# Side-chain changes in a minibinder against a Thermus ABC transporter ATPase

The target was the ATPase component of an ABC-type branched-chain amino acid transport system from Thermus.

Target sequence: MLSLRGLEVRYGAHVALQGVDLDLAPGEVVAVLGANGAGKSSLLRALLGLAPARGSYRLDGEEVGPLMERGLTEALAARGLVLVPERGGVFRTLTVRENLLLGGFLRPDGRKERVQEALALFPPLAERLEQRVGTMSGGEQRMVALARALVQAPRYLLLDEPTLGLAPLFARRILESLEHFARKGVGVLLVEQNAHLALQVAQRGYVLERGRVVLEEGAQALLHHPWVQKAYLGV

Starting binder sequence: MLFTYDLKLDKEKKQVTFKGKFKSRADAIGMLMMLFTLVGENLDVDLVDDTTVKAIAKSPAPDLIHGIFENTIELYDKYLKENQ

Co-folded model of the target and the binder:
């Protein structure tokens, strides 16, 4: 179980998050929704000690708030946290094969099995193992990032807008792959702009607005909520 | 130390720049993975030749990211020494 209470993120005078409470269970997909600037990326960065943060933070019953506050990202990552950032998340000058094998660097036991699992999840990658990732489409590069994350053997997977800029077919494939992570017992925290697609794969969601959680509901309730309807039906 | 490096903090550009020279391609690739796993930001990383890594990370908190690079470098040097 990942649990946050009173999470604050501050960049000098700018307060990006103002006391966020959040829970994420193993095997659960949870969405975090909101406009750009609502604090979504600051939330994910804080969980890995990549942002100046404080608050109560428990990871599988252990208090890890001090690790977050001290920016001890290596200690947090060692506890099974994996971030797939909005941009990057791949080594563009390396091949698909090399990117996947790097995922197993810190956890080499079972690496070969996890690579095969990743290729089964994303079959187009199996045909391009020797291709440099930088020559691939954005959707294909995103598949490489998620495939590598699978090889990293996460306990909690943090995703920063994994479908941004992707064609709908690729976006759907990326989000549907998250069910595979959840079936392995991985807790998935999904930051997304596209509430409709995100809530089709998530069990529940949080809506962030100006650094605060303004809604917490089950995914079906959120799909019919006026906030979500307004975001899709426009102004 | 089993590799040489240059690490720079630019507060005006809000970025941290790393360049490391390693004894082997395997050592350089291991550093790529350590940086990606532990830095996790908008990390632009490149294997310049088989044994040289360049990385640039941009952050609104560049001092924090610089400290994470320093910790990563120390951890990787310890890892290489323990695996000789």
């Amino acid at each position: 179980m990942l649990s946050l209470r009173g999470l604050e993120v501050r960049y000098g005078a700018h307060v990006a998050l103002q006391g966020v409470d959040l829970d994420l269970a193993p095997g659960e997909v949870v969405a975090v929704l909101g406009a750009n600037g609502a604090g979504k990326s600051s939330l994910l960065r804080a969980l890995l000690g990549l942002a100046p943060a404080r608050g109560s933070y428990r990871l599988d019953g252990e208090e890890v708030g001090p690790l977050m506050e001290r920016g001890l990202t290596e200690a947090l990552a060692a506890r099974g946290l994996v971030l797939v950032p909005e941009r990057g998340g791949v080594f563009r000058t390396l091949t698909v094969r090399e990117n996947l094998l790097l995922g197993g660097f810190l956890r080499p036991d079972g690496r070969k099995e996890r690579v095969q699992e990743a290729l089964a999840l994303f079959p187009p990658l199996a045909e391009r193992l020797e291709q440099r990732v930088g020559t691939m489409s954005g959707g294909e590069q995103r598949m490489v990032a998620l495939a590598r994350a699978l090889v990293q053997a996460p306990r909690y997977l943090l995703l920063d807008e994994p479908t941004l800029g992707l064609a709908p077919l690729f976006a759907r494939r990326i989000l549907e792959s998250l069910e595979h992570f959840a079936r392995k017992g991985v807790g998935v925290l999904l930051v997304e702009q596209n509430a409709h697609l995100a809530l089709q794969v998530a069990q529940r969601g949080y809506v962030l607005e100006r650094g605060r959680v303004v809604l917490e509901e089950g995914a079906q309730a959120l799909l019919h909520h006026p906030w979500v309807q307004k975001a899709y039906l426009g102004v | 130390m089993l590799f040489t490096y240059d690490l720079k903090l630019d507060k005006e550009k809000k970025q941290v720049t790393f360049k490391g020279k390693f004894k082997s391609r395997a050592d350089a690739i291991g550093m790529l993975m350590m940086l990606f796993t532990l830095v996790g930001e908008n990390l632009d990383v490149d294997l310049v030749d088989d044994t040289t890594v360049k990385a640039i990370a941009k952050s609104p908190a560049p001092d924090l990211i610089h400290g994470i690079f320093e910790n990563t470098i120390e951890l990787y040097d310890k890892y290489l020494k323990e695996n000789q």

All structures were computed, and every statement about binding is a prediction drawn from them rather than a measurement.

## The binder's first helix and its neighbours

The first mutant combined I29D, I68L and N71V, and ranked far worse than the start. Binder Ile29, in the first helix, had rested on target Leu102. In the second helix, Ile68 had met target Leu50 and Thr73, while Asn71 grazed target Leu72 and Glu74. The mutant had no reliable placement; a carboxylate facing target Leu102 was a plausible but unisolated cause.

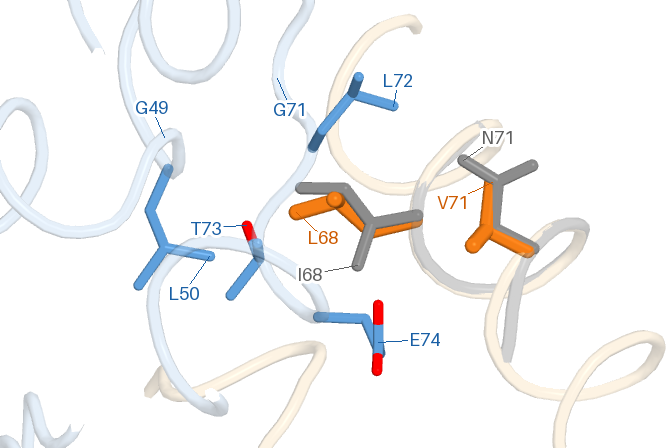
Binder changes I68L and N71V near target Leu50, Thr73 and Glu74, with old side chains gray, new ones orange and target residues blue. Throughout, dashed lines are the polar contacts of just the one model drawn; only those that persist from model to model count as bonds in the text.

With T37M, L38R and V39F, the binder was less likely to bind, by the model. Its first-helix residues Thr37 and Leu38 had lain against target Leu106 and Glu74, respectively, and its Val39 had just reached target Leu50. All the replacements were larger and may have crowded the interface, but the pose was too uncertain to tell.

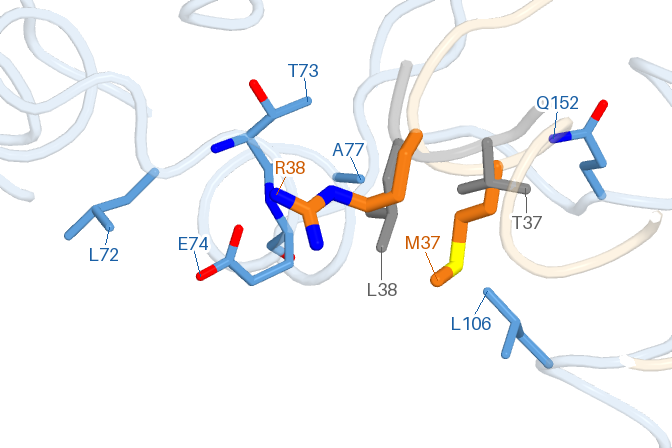
Binder changes T37M and L38R, overlaid on the earlier pose, near target Glu74, Ala77 and Leu106.

The predicted effect of I29L with L38N was strongly positive, and this mutant became the working design. Binder Leu29 kept target Leu102 and also reached Leu94, suggesting that leucine's branching better suited this nonpolar patch. Binder Asn38 stayed against target Glu74, perhaps a better neighbour for an amide than for a hydrocarbon. The gain, attributable to neither change alone, came despite lost packing against target Arg45, Thr73 and Gly103.

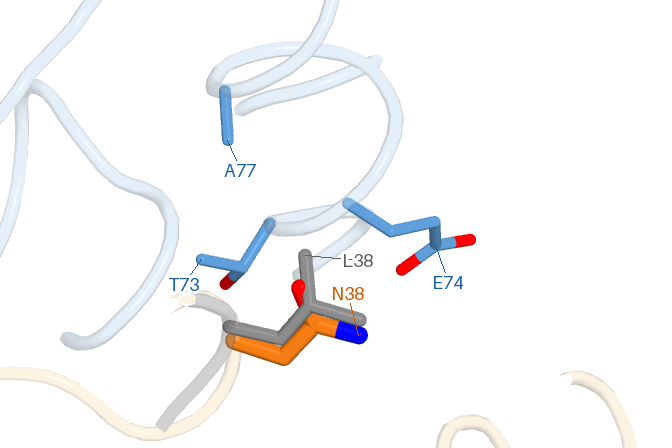
Binder change L38N beside target Thr73, Glu74 and Ala77.

L29F and N42M together were predicted to be very harmful. Binder Phe29 retained target Leu94 but not Leu102, and Met42, in the loop after the helix, lacked the asparagine's faint contact with target Arg45. Binder Met33 also lost target Phe91 and Gln152, and binder Phe36 lost target Pro85, as though the new ring had displaced the helix.

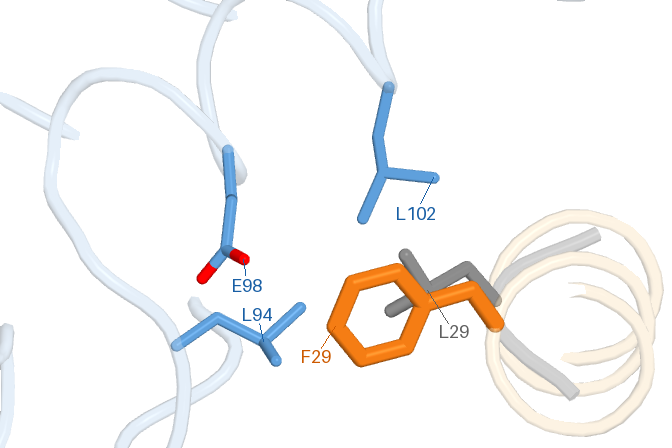
Binder change L29F among target Leu94, Glu98 and Leu102.

A mutant carrying T37W, D46Y and L47S ranked far worse. In the binder's third strand, Asp46 had hydrogen-bonded to target Thr93 and the Arg92 backbone, while Leu47 had leaned on target Leu94 and made a backbone hydrogen bond to target Thr93. Binder Thr37 had made only glancing contacts. No dependable complex emerged, so damage to the strand could not be separated from crowding at the helix.

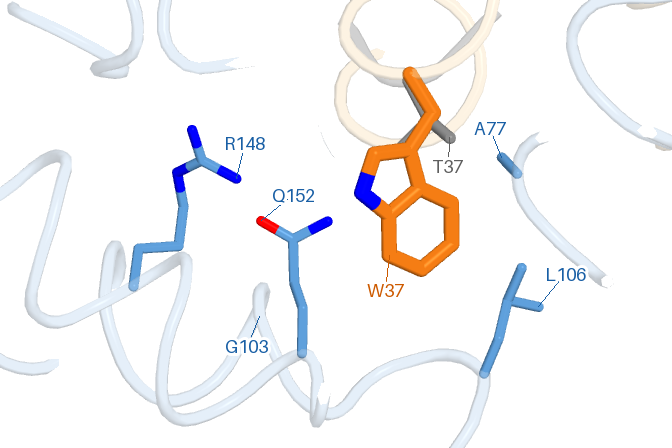
Binder change T37W near target Ala77, Leu106, Arg148 and Gln152.

T37W alone made the binder much less likely to bind, by the model. Tryptophan pressed against target Ala77, Leu106 and Gln152, which threonine had only brushed, and binder Glu41 regained packing with target Arg45. However, binder Phe36 lost target Pro85. The indole may have gained its own contacts at the expense of the helix's fit.

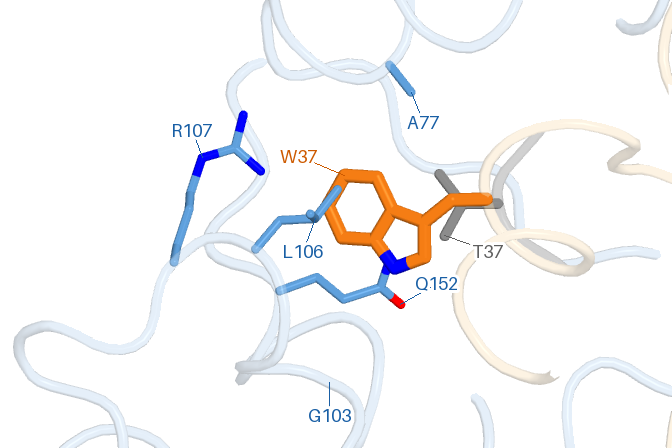
Binder change T37W with target Ala77, Leu106, Arg107 and Gln152.

## Around target Phe91 and Thr93

For N42H, L47H and A61G, the predicted effect was strongly negative. Binder His42 settled against target Arg45, but binder His47 lost the leucine's contacts with target Thr93 and Leu94, and binder Asp46 lost packing and a hydrogen bond at target Thr93. Removing the methyl of binder Ala61, a loop residue that had met target Tyr11 and Pro52, left only a slight touch on Tyr11. These losses apparently outweighed the gains.

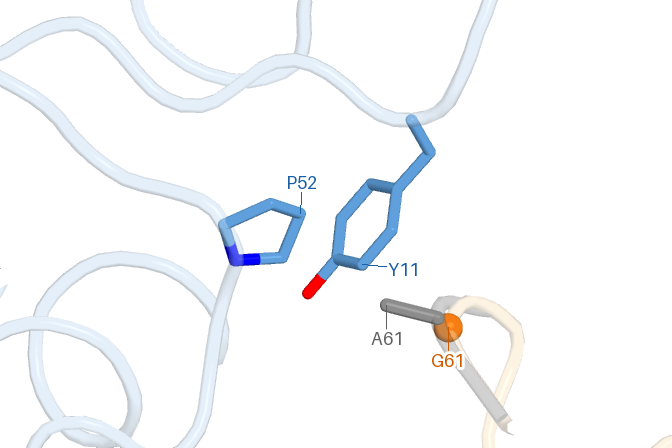
Binder change A61G beside target Tyr11 and Pro52.

The L32Y and I68F pair ranked far worse. Binder Tyr32, in the first helix, kept target Phe91 and added Leu94, while binder Phe68 traded target Leu50 for Thr73. Elsewhere, binder Met34 lost target Phe105, binder Phe36 lost target Pro85, and binder Asp46 lost a hydrogen bond to target Thr93. The larger rings may have pushed these partners apart.

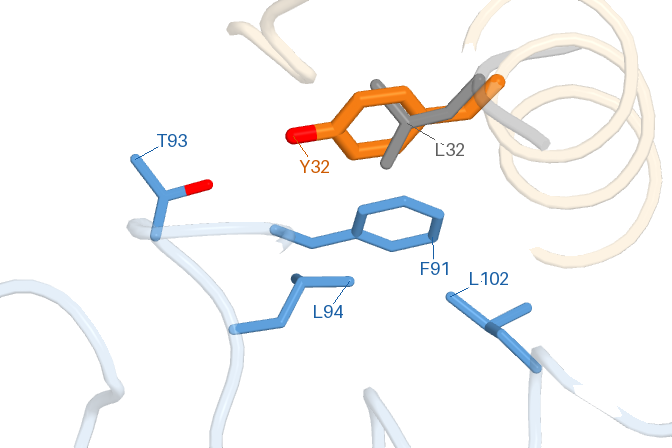
Binder change L32Y near target Phe91, Thr93, Leu94 and Leu102.

L32I with M33K was predicted to be very harmful. Binder Ile32 still met target Phe91, but binder Lys33 kept only target Leu102 and Phe105, giving up the methionine's contacts with target Phe91, Arg148 and Gln152. A positive charge was probably ill suited to this largely nonpolar site beside an arginine. The hydrogen bond from binder Asp46 to target Thr93 also disappeared.

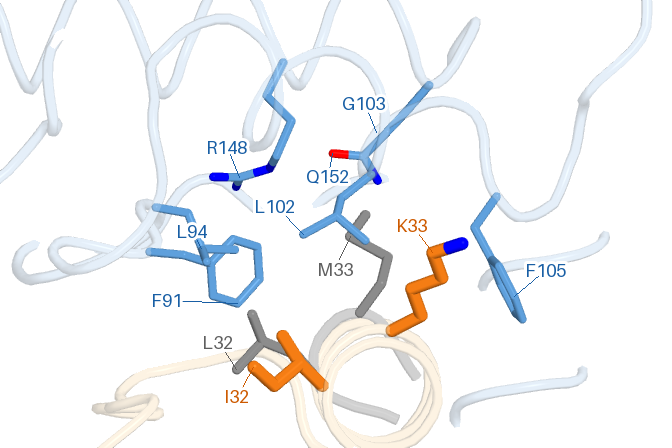
Binder changes M33K and L32I among target Phe91, Leu102, Phe105, Arg148 and Gln152.

## The binder's loops and adjoining helices

E41K made the binder much more likely to bind, by the model, and entered the working design. The loop glutamate had formed a salt bridge with target Arg45 but sat close to the like-charged target Asp160. Lysine instead paired with Asp160, hydrogen-bonded to target Ser41 and lay along target Leu44, Arg45 and Leu83. Complementing Asp160 and filling this site apparently outweighed the nearby positive charge of Arg45. Backbone hydrogen bonds also appeared from binder Asn38 to target Thr73 and from binder Lys58 to target Arg45.

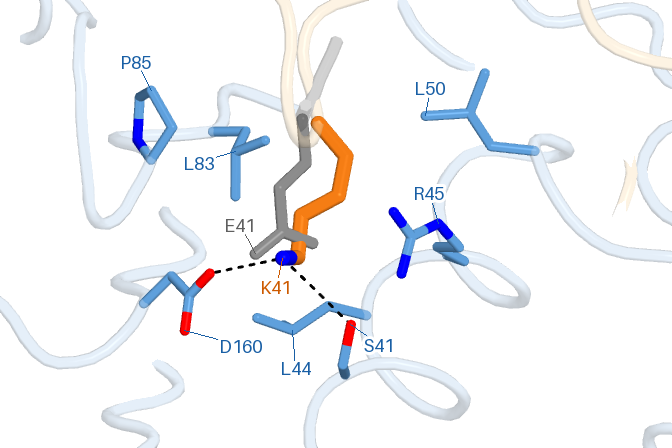
Binder change E41K among target Ser41, Leu44, Arg45, Leu83 and Asp160.

Combining M33K with L75I gave a strongly negative predicted effect. Binder Met33 had nestled among target Phe91, Leu102 and Phe105, and binder Leu75, in the second helix, had touched target Glu74. The mutant could not be placed with confidence. This again suggested that position 33 disfavored lysine, although that change was never tested alone.

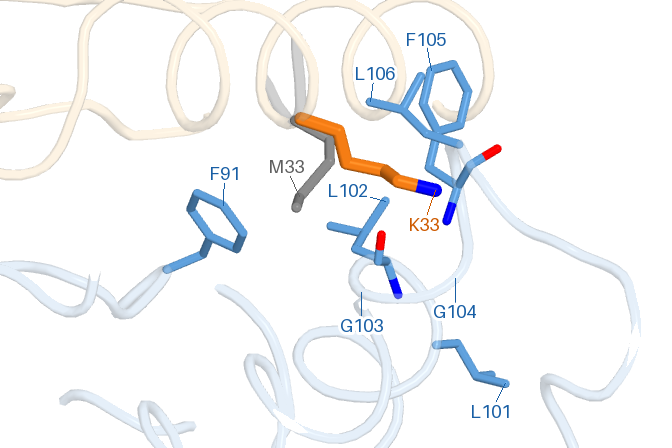
Binder change M33K, overlaid on the earlier pose, near target Phe91, Leu102 and Phe105.

L64I was predicted to be harmless, ranking about the same, and was not carried forward. In the second helix, isoleucine kept the leucine's contacts with target Leu50 and Ala51 and added Pro52, while binder Ser59 gained a hydrogen bond to target Arg45. This surface seemed to accept either aliphatic shape, and the extra contacts brought no evident advantage.

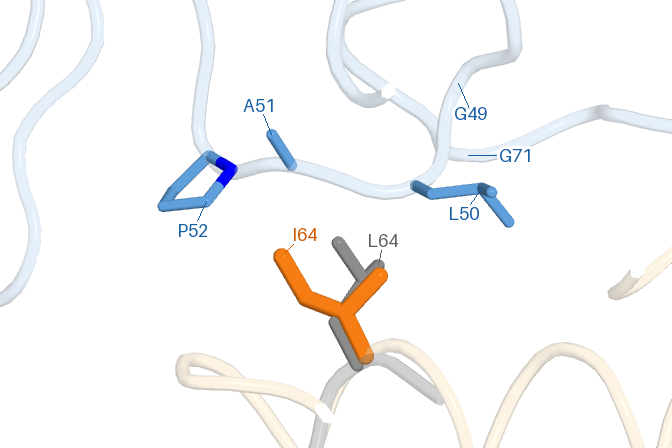
Binder change L64I beside target Leu50, Ala51 and Pro52.

The P60I mutant ranked far worse. Binder Pro60 had sat in a loop against target Tyr11 and Arg45, and without it the binding pose became uncertain. Since isoleucine is also nonpolar, proline's compact shape or its restraint on the backbone may have been what mattered.

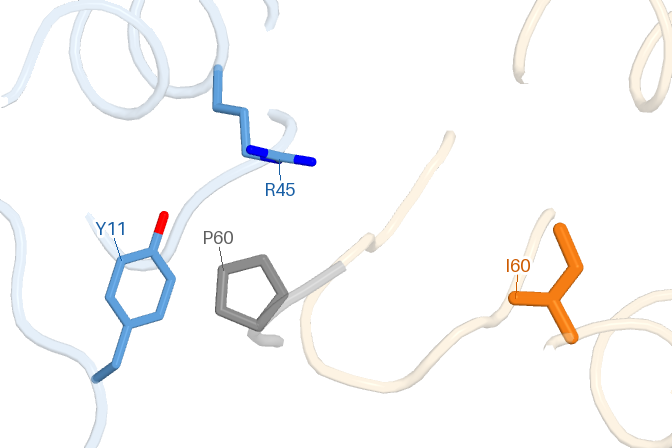
Binder change P60I, overlaid on the earlier pose, beside target Tyr11 and Arg45.

After F36M, the binder was far less likely to bind, by the model. Its Phe36 had projected from the first helix toward target Pro85, Gly89, Phe91 and Arg148. Methionine yielded no trustworthy arrangement, suggesting that a flexible chain could not replace a flat ring in this hollow.

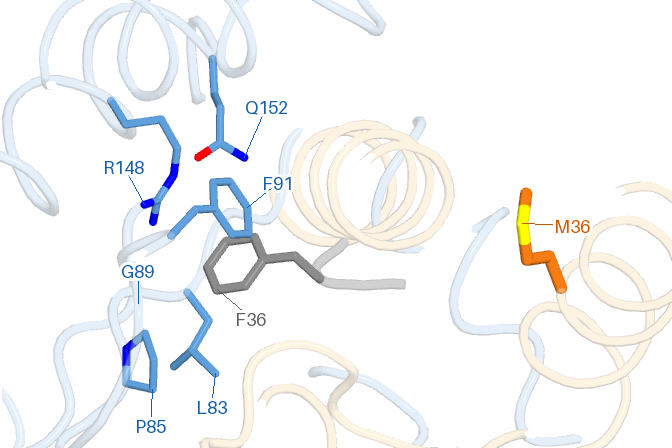
Binder change F36M, overlaid on the earlier pose, among target Pro85, Gly89, Phe91 and Arg148.

## The target Asp160 site and the wider interface

T37G with K41R was predicted to be very harmful. Binder Arg41 kept target Ser41 and formed salt bridges with target Glu86 and Asp160, but lost the lysine's packing against target Leu44, Arg45 and Leu83. Binder Gly37 lost target Leu106, and the backbone hydrogen bond from binder Asn38 to target Thr73 vanished. Poorer packing, a helix loosened by glycine, or both could have been responsible.

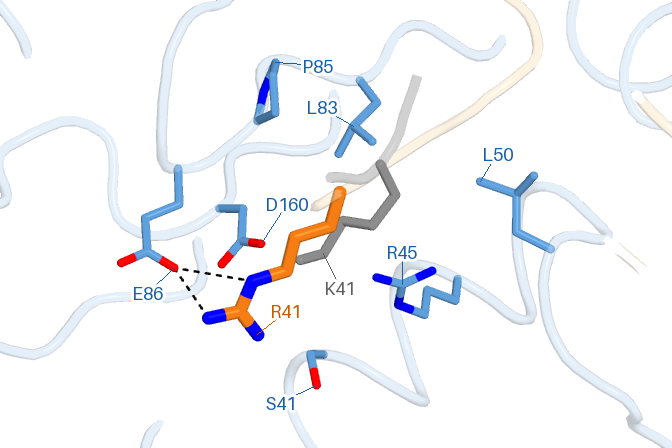
Binder change K41R near target Ser41, Glu86 and Asp160.

The mutant with V16I, G20A and K41Y ranked better and became the working design. Binder Tyr41 lay against target Ser41, Leu44, Arg45 and Leu83 and hydrogen-bonded to target Asp160, plausibly satisfying the acid without repelling Arg45. Binder Ile16 and Ala20, in the second strand, made no persistent target contact, like their predecessors, but could have contributed through the fold. Binder Leu32 gained target Leu94 and binder Tyr76 gained target Phe105, while binder Asn42 and Leu47 lost hydrogen bonds to the target.

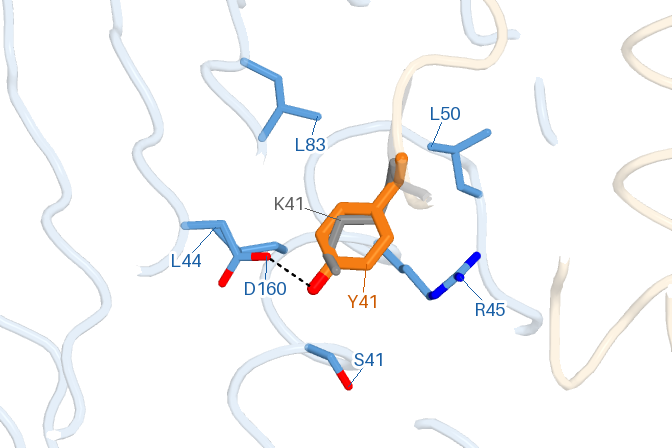
Binder change K41Y among target Ser41, Leu44, Arg45, Leu83 and Asp160.

The predicted effect of T37V with P60M was strongly negative. Binder Thr37 had contacted target Leu106 and binder Pro60 had contacted target Tyr11, whereas the mutant found no convincing pose. Loss of the proline was a likely contributor, given P60I, although valine's part remained unresolved.

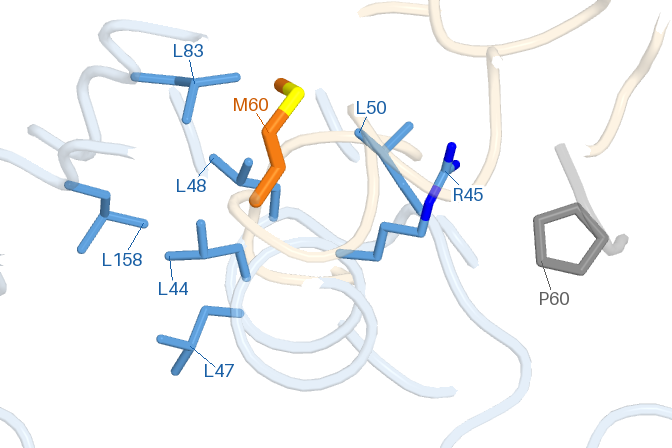
Binder change P60M, overlaid on the earlier pose, with target Leu44, Arg45, Leu50 and Leu83.

L32K, M34E and I68N together ranked far worse. Binder Leu32 had covered target Phe91 and Leu94, binder Met34 had met target Phe105, and binder Ile68 had adjoined target Thr73. No reliable complex was predicted, probably because charged or polar groups had replaced side chains suited to nonpolar packing.

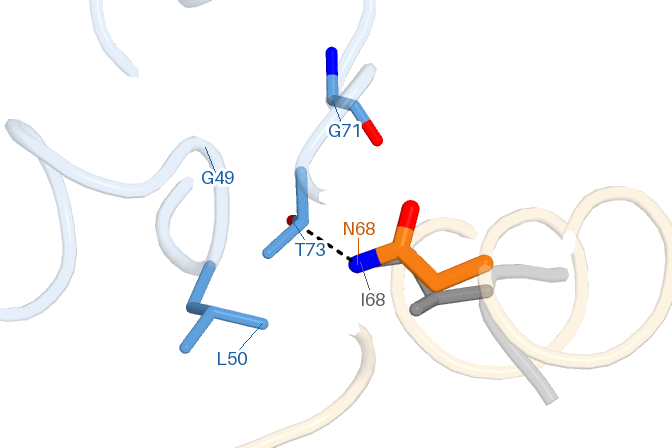
Binder change I68N near target Gly49, Leu50, Gly71 and Thr73.

## The whole interface

The best design carried V16I, G20A, I29L, L38N and E41Y, the last by way of lysine. It ranked far better than the start, and its interface was predicted with confidence.

Final binder sequence: MLFTYDLKLDKEKKQITFKAKFKSRADALGMLMMLFTNVGYNLDVDLVDDTTVKAIAKSPAPDLIHGIFENTIELYDKYLKENQ

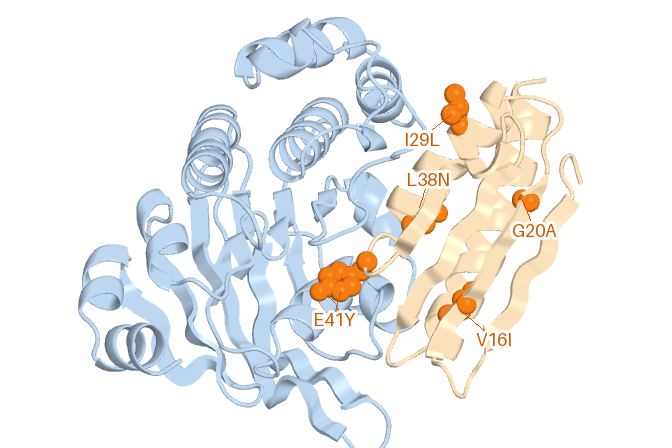
The final complex, with the target pale blue, the binder pale orange and side chains that differ from the start as orange spheres.

The predictions favored a nonpolar face on the binder's first helix, with Leu29, Leu32, Met33, Met34 and an aromatic Phe36 covering the target patch around Phe91, Leu94, Leu102 and Phe105. At binder position 41 they favored lysine or, in the best design, tyrosine, each able to engage target Asp160 while lying against target Leu44 and Leu83. Support came from binder Asp46 and Leu47 at target Thr93 and Leu94, compact binder Pro60 and Ala61 at target Tyr11, and a salt bridge, never varied, from binder Arg25 to target Glu98. The best design also had a modest-sized threonine at 37 and a polar asparagine at 38, while position 64 accepted leucine or isoleucine.

Single changes argued against glutamate at binder position 41, tryptophan at 37, methionine at 36 and isoleucine at 60. Combined changes argued, less decisively, against charges at 29 and 32 to 34, aromatic rings at 29, 32 and 68, and replacing the strand residues at 46 and 47.